The target is a bacterial NUDIX hydrolase, with the sequence: MHAQPKLTVDAVVFDGEDRLLLIKRKSAPFKGYYALPGGFVEVGETVEQAACRELMEETGVTAKKPQLVGIYSAPGRDPRGHVVSIAFLMELTKATAKAGDDAAAAEFVTDWRSKQLAFDHNKIVSDAVALRRERRK

The starting binder is a nanobody, numbered sequentially along its chain: EVKLVESGGGLVQPGGSLRLSCAASGSTFRIRYAGWYRQTPGKQRDLVADINTDGRTYYGDSVKGRFTISRDNTKNTVYLQMNSLKPEDTAVYYCYGQINWDELYWGQGTQVTVSS

The predicted pose of the binder on its target:
Amino acid sequence: MHAQPKLTVDAVVFDGEDRLLLIKRKSAPFKGYYALPGGFVEVGETVEQAACRELMEETGVTAKKPQLVGIYSAPGRDPRGHVVSIAFLMELTKATAKAGDDAAAAEFVTDWRSKQLAFDHNKIVSDAVALRRERRK
Amino acid sequence: EVKLVESGGGLVQPGGSLRLSCAASGSTFRIRYAGWYRQTPGKQRDLVADINTDGRTYYGDSVKGRFTISRDNTKNTVYLQMNSLKPEDTAVYYCYGQINWDELYWGQGTQVTVSS
Repeated sequence: MHAQPKLTVDAVVFDGEDRLLLIKRKSAPFKGYYALPGGFVEVGETVEQAACRELMEETGVTAKKPQLVGIYSAPGRDPRGHVVSIAFLMELTKATAKAGDDAAAAEFVTDWRSKQLAFDHNKIVSDAVALRRERRK
Repeated sequence: EVKLVESGGGLVQPGGSLRLSCAASGSTFRIRYAGWYRQTPGKQRDLVADINTDGRTYYGDSVKGRFTISRDNTKNTVYLQMNSLKPEDTAVYYCYGQINWDELYWGQGTQVTVSS
């Protein structure tokens, strides 16, 4: 049996005030850093389903129309091991004002452009912004 | 091109000490978040320690109290002081770091062998 990369997803969600939904990591690696909501794809779901599920679980936020930003597959991008992420830009449908946001340490961050994010998430956000601009044209 | 270069590994007896260094070479890039992982053949890699840009640290349970991670921003270098070494600490130690908010960069590894 050969070792295999693990598959994850990350969600990029902006609200109507150009704020970016981020979480704060509670564990190493990158403890205390902002990161995109995301997690492992489970057996039996699509990557789009995983993105929606992880978004809801971590932030209480719902979103739709996952749009592929890219596949982030550098072997060293996650210090825990070989992890591939498929990132999606998603449209906010409901910003829950409930304990979910507080419990997940999730917030819509205004000054996200000035935040050092975990892993390669600054690159993911940069790519998502470029995709978002093309769609508005 | 940015490279991370580890040094300080070697052979040491149980109970001994080693200090590993990790430096970014060939650039003005700043190491931000940094850490050490270790790899033993046949086992999953093991988070040893990391250090945030602001100096806060985390240690794996198996090394807590024996190892100390630190940084010298003027030399753009991260250190791992390893005390009270045990045979189970034998591994290749890899430095990694986030450079200028970009992707993680990794060193080539340095062997630490703890053996009588």

Every structure and every effect on binding described here is a computational prediction rather than a measurement.

The first design carries Y33T/D102G and ranks lower than the starting nanobody, which remains the incumbent. In the starting complex, binder Y33 in CDR1 lies against target P29, F30 and Y33 and hydrogen-bonds to the backbone of F30, while binder D102 in CDR3 only grazes target F119. The variant cannot be placed reliably on the target, so its contacts are unknown. Losing the well-packed tyrosine seems the likelier cause, although a glycine could also loosen CDR3.

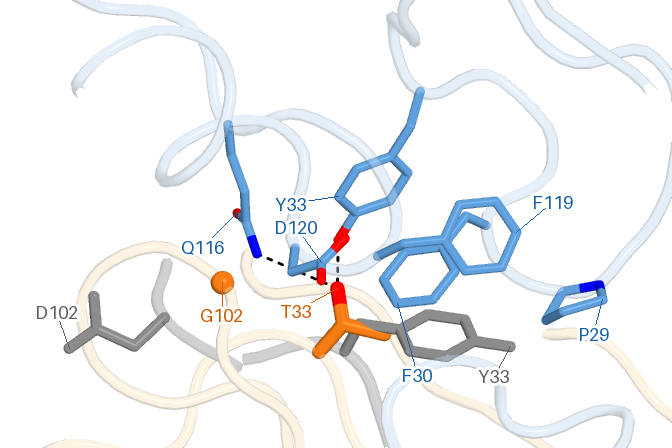
Y33T/D102G near target P29, F30, Y33 and F119, with old side chains in gray, new ones in orange and target residues in blue. Throughout, dashed lines are the polar contacts of just the one model drawn; some don't hold up in repeat predictions, and the text doesn't count them.

Y33K/Y96D is strongly disfavored by the calculation. Besides the CDR1 tyrosine, it removes binder Y96, which stands at the base of CDR3 and rests on target P79. No dependable model of the new complex emerges. Aromatic rings pack well against proline and phenylalanine, and charged side chains are plausibly poor substitutes because they are costly to withdraw from water, but the penalty cannot be divided between the two changes.

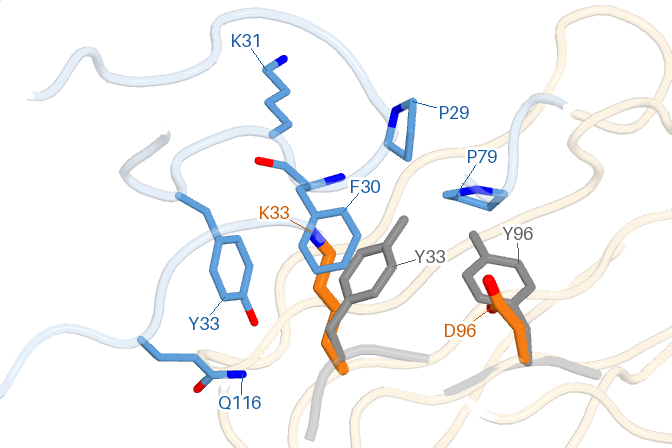
Y33K/Y96D laid onto the earlier design's pose, with target P29, F30, Y33 and P79.

With Y33M alone, the nanobody is predicted to bind more weakly. Methionine still reaches target F30 and Y33, but it gives up the contact with P29 and the hydrogen bond to the F30 backbone. Elsewhere, binder W101 gains a contact with target N122. A flexible hydrophobic chain thus appears to replace only part of what the flat, hydroxyl-bearing ring provides.

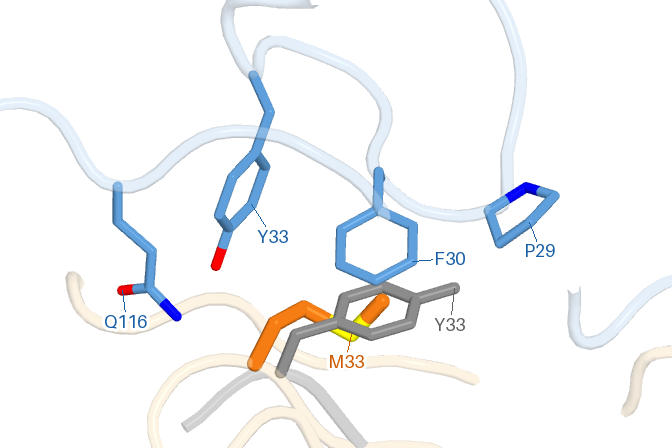
Y33M beside target P29, F30, Y33 and Q116.

N52V, in CDR2, ranks higher and becomes the incumbent. The asparagine hydrogen-bonds to the backbone of target K31 and leans on target Y33, whereas valine keeps only the contact with the ring. Binder W101 picks up target N122, while binder Y33 no longer packs against target Y33, nor binder R45 against target R80. The asparagine's hydrogen bond is evidently dispensable, perhaps because it scarcely repays the cost of desolvating an amide, though the contacts offer no clear reason for the gain.

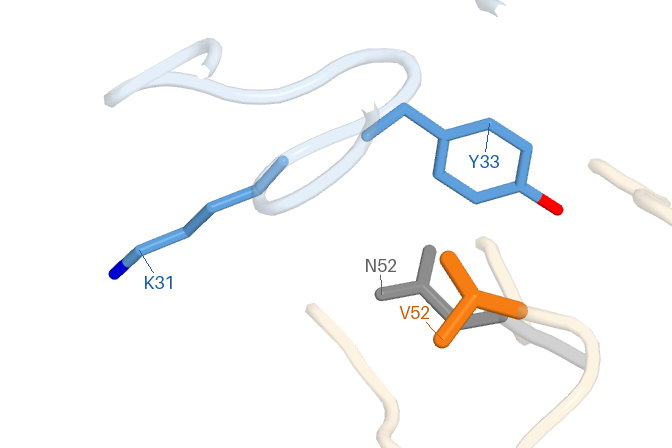
N52V with target K31 and Y33.

Made on that background, V52S/D102F is predicted to boost binding, and both changes are carried forward. Serine touches target Y33 just as valine does. In CDR3, the aspartate contacts target K123, while the phenylalanine spreads across N122, K123 and S126 on a target helix. Binder Y33 also regains target Y33, binder R56 forms a hydrogen bond to the backbone of target K31, and binder R32 loses its packing against target Q116. A ring covering the helix surface and the aliphatic stem of the lysine is an attractive explanation, but the serine may contribute as well.

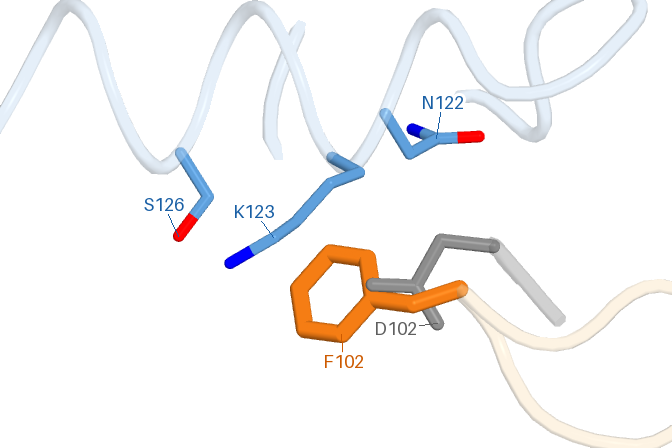
D102F against target N122, K123 and S126.

The single change Y33I ranks far lower than the new incumbent. Isoleucine has the same partners as the tyrosine, target F30 and Y33, yet the surrounding interface shifts. Binder Y96 loses target F30 and its hydrogen bond to the R77 backbone, and binder L104 exchanges target F119 for P79. Binder R32 and Y37 gain contacts with target Q116 and R80, respectively. Taken with the methionine result, this suggests that hydrophobicity is not enough at binder position 33, and that the shape of the ring may help seat the neighboring CDR3.

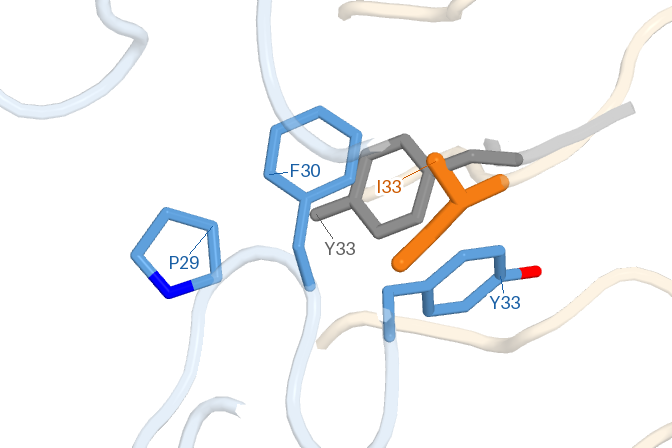
Y33I beside target P29, F30 and Y33.

Y33G/L104G is predicted to diminish binding sharply. In the incumbent, binder L104 in CDR3 nestles against target R77, F119 and D120, and glycine there makes no lasting contact. Glycine at binder position 33 loses target F30 and merely brushes target Y33. Binder T53 also loses its hydrogen bonds to that target tyrosine, although binder R32 recovers target Q116. Stripping away both side chains probably leaves gaps and makes the loops more mobile, but the importance of the leucine alone remains open.

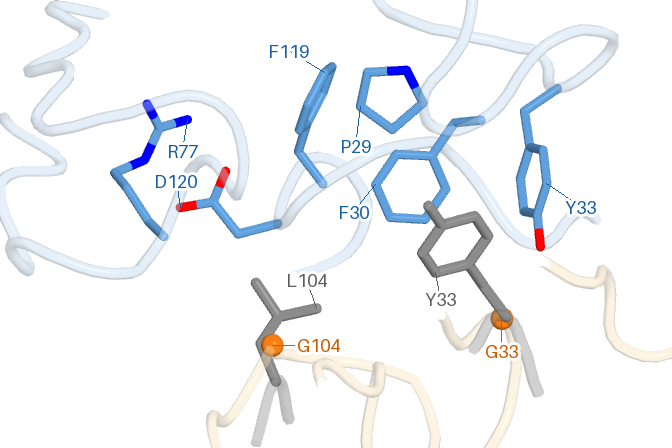
Y33G/L104G with target F30, Y33, R77, F119 and D120.

The calculation also heavily disfavors Y33S/Y96N. Serine stays in contact with target F30 and Y33, though it has little surface to offer them. Binder Y96 in the incumbent bridges target F30 and P79 and hydrogen-bonds to the R77 backbone, whereas the shorter asparagine hardly reaches P79. Binder L104 loses target D120 as well. Both replacements can form hydrogen bonds, so what the pair lacks is presumably the reach and packing area of the rings.

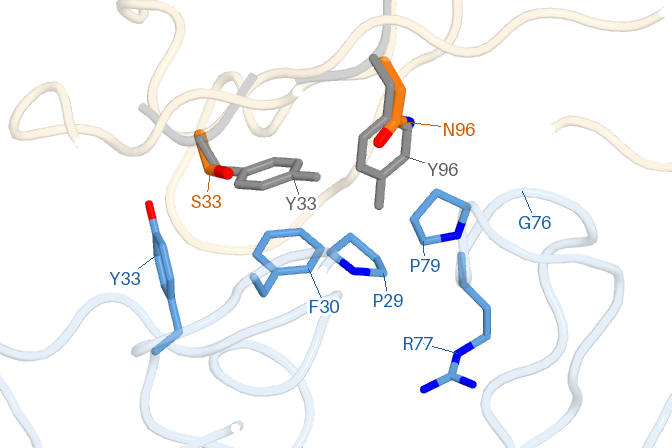
Y33S/Y96N among target F30, Y33, R77 and P79.

D50Y, in CDR2, is predicted to bind far more weakly than the incumbent. The aspartate sits at the fringe of target A28, P29 and F30, making only glancing contact, and the tyrosine variant yields no trustworthy pose. The ring may be too bulky for the space beside this target loop, or the aspartate may help organize the binder's own surface. Either way, sparse contact does not mean that a position is free to change.

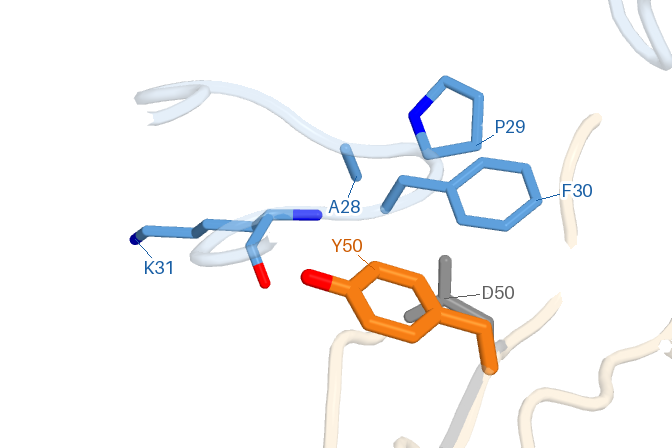
D50Y laid onto the earlier design's pose, with target A28, P29, F30 and K31.

Y96E/F102Y likewise ranks far lower. The binder residues being replaced engage separate patches, Y96 meeting target F30, R77 and P79, and F102 meeting target N122, K123 and S126. The variant's placement is too uncertain to say what survives. Adding a hydroxyl at position 102 is the milder change, so suspicion falls on the carboxylate introduced where a ring lay against nonpolar residues, though this design does not isolate it.

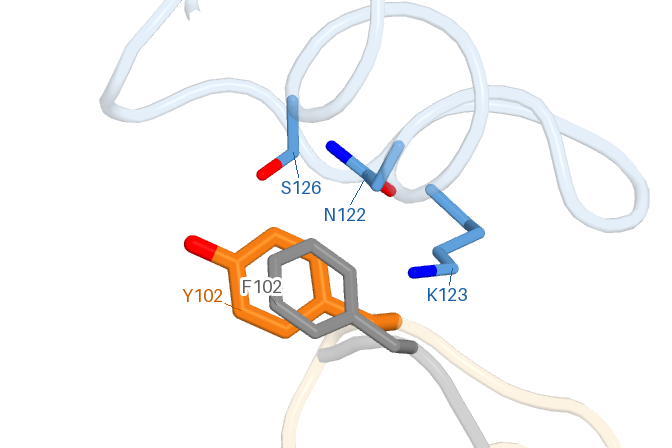
F102Y beside target N122, K123 and S126.

T53I/W101M is favored by the calculation and takes over as the incumbent. Isoleucine at binder position 53 keeps the main-chain hydrogen bond to target Y33 but cannot make the one supplied by the threonine hydroxyl. In CDR3, the tryptophan lies along target S114, K115 and Q116, while methionine packs against N122 instead and preserves the bond from its own backbone to Q116. Both positions therefore retain their backbone interactions as their side chains change. The flexible methionine may fit more comfortably beside the helix, but the gain can be assigned only to the pair.

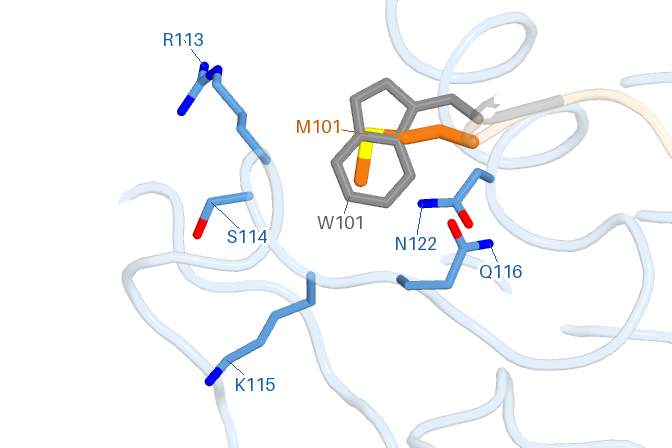
W101M with target S114, K115, Q116 and N122.

Against this incumbent, Y33V/F102E is predicted to bind much more weakly. It removes the binder ring that meets target F30 and Y33 along with the one that meets N122 and K123, and no reliable arrangement of the complex is found. Glutamate could in principle pair with the target lysine, but any such benefit is insufficient here. Valine is β-branched like isoleucine and may share its shortcomings at binder position 33.

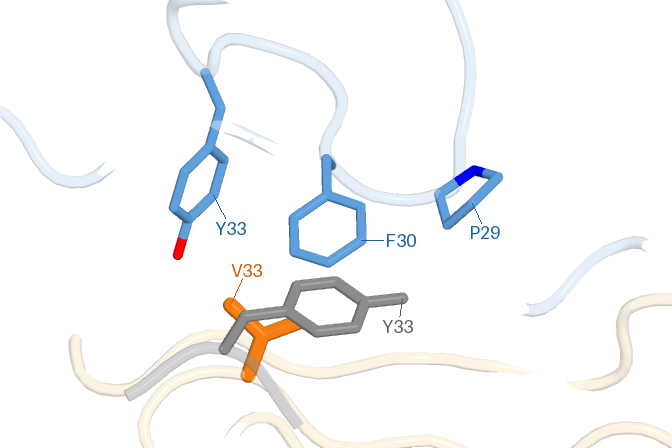
Y33V beside target P29, F30 and Y33.

R56S/Q98L ranks about level with the incumbent and is not adopted. Binder R56 in CDR2 now only skims target K31, G32 and Y33, and serine has no persistent contact. Binder Q98 in CDR3 packs against target F30 and Q116 and hydrogen-bonds to the backbones of L117 and F119, while leucine retains just the packing. The backbone of binder R32 gains a hydrogen bond to target Y33, and binder F102 loses target K123. These differences seem either to be small or to cancel.

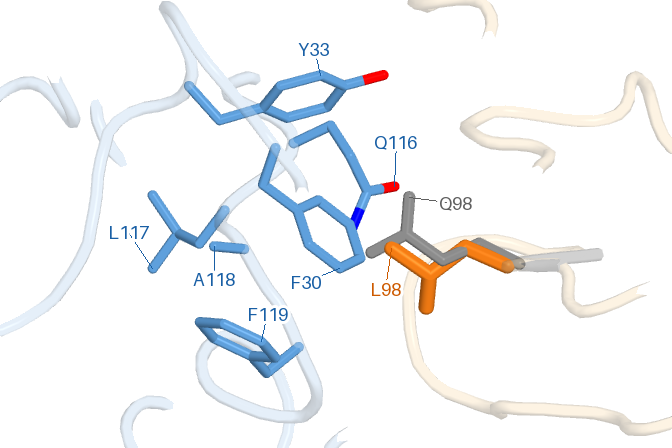
Q98L among target F30, Q116, L117 and F119.

Q98L on its own also leaves predicted binding essentially unchanged, so the incumbent keeps its glutamine. Leucine again holds target F30 and Q116 without the bonds to L117 and F119, and the binder R32 backbone again bonds to target Y33. Burying a nonpolar side chain of similar size may make up for the lost polar interactions. Comparison with the previous design further implies that binder R56 matters little on this background.

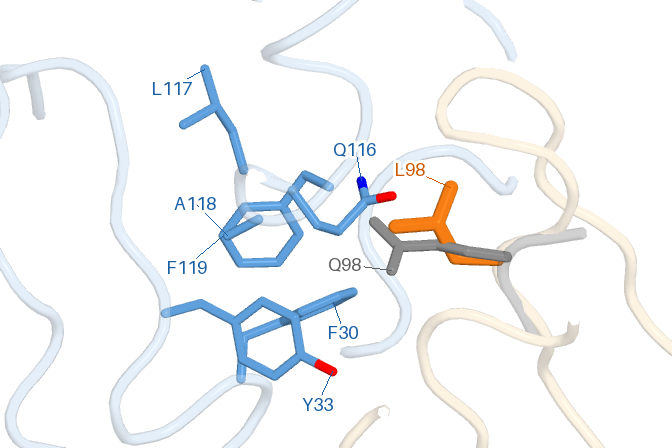
Q98L with target F30, Y33, Q116, L117, A118 and F119.

N100M/F102W is disfavored. Binder N100 in CDR3 has only a marginal contact with target Q116, and methionine finds no stable partner. Tryptophan at binder position 102 covers the same target residues as phenylalanine, N122 and K123. The contacts do not account for the decline, although they show that the added bulk reaches nothing new.

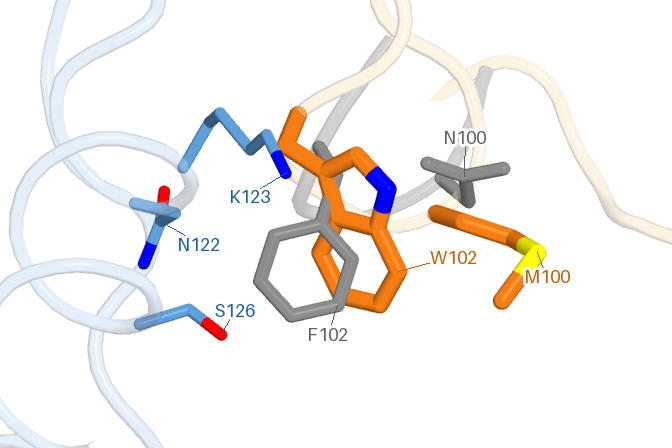
N100M/F102W with target N122, K123 and S126.

R32P/Y33S, in CDR1, is predicted to diminish binding greatly. In the incumbent, binder R32 both packs against and hydrogen-bonds to target Q116, while binder Y33 rests on target F30 and Y33. The variant has no well-defined pose. Proline removes the arginine's long polar side chain and restricts the loop backbone, which may compound the loss of the adjacent ring.

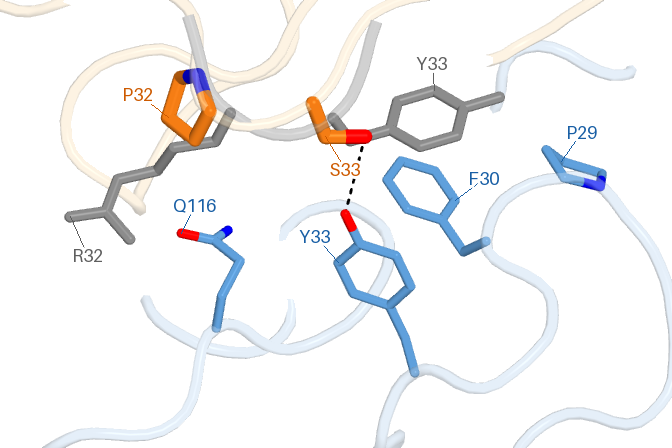
R32P/Y33S near target P29, F30, Y33 and Q116.

The best design overall carries N52S/T53I/W101M/D102F relative to the starting nanobody. It ranks far higher than the start, and its interface is modelled with confidence.

Its sequence is: EVKLVESGGGLVQPGGSLRLSCAASGSTFRIRYAGWYRQTPGKQRDLVADISIDGRTYYGDSVKGRFTISRDNTKNTVYLQMNSLKPEDTAVYYCYGQINMFELYWGQGTQVTVSS

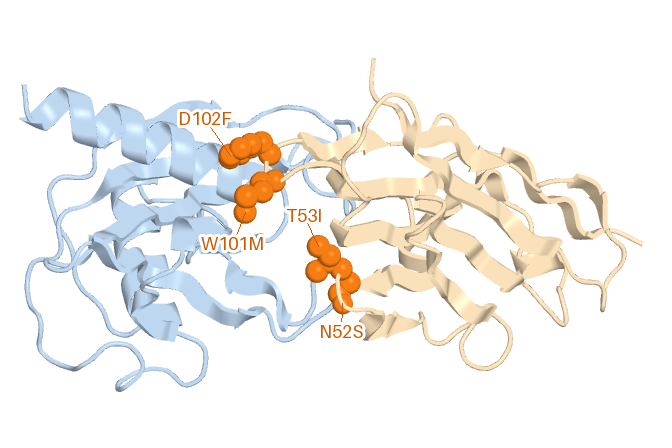
The whole final complex, with the target in pale blue, the binder in pale orange and the side chains that differ from the start as orange spheres.

The predictions favor a binder that presents aromatic rings to the target loops containing F30 and P79. The clearest preference is for tyrosine at binder position 33, against target F30 and Y33. Every design that replaces it ranks lower, including those with methionine or isoleucine as the only change. Binder Y96, between target F30 and P79, and binder L104, against target R77, F119 and D120, also appear worth keeping, although they are altered only alongside other residues. Binder framework residues Y37 and W106 add to the modelled packing around target P79, and binder L47 and Y58 meet target P29 and A28, but none of these is tested.

Around this core, the favored combination places phenylalanine at binder position 102 and methionine at 101 against the target helix bearing N122 and K123. It pairs them with a small residue at binder position 52 and isoleucine at 53 beside target Y33, and preserves the hydrogen bonds made by the binder backbone at 53 and 101. Binder position 98 accepts either glutamine or leucine against target F30 and Q116. The calculation argues against designs that put small, aliphatic or charged residues at binder position 33, acidic or short polar residues at 96, or a bulky tyrosine at 50, and against enlarging positions 100 and 102 together.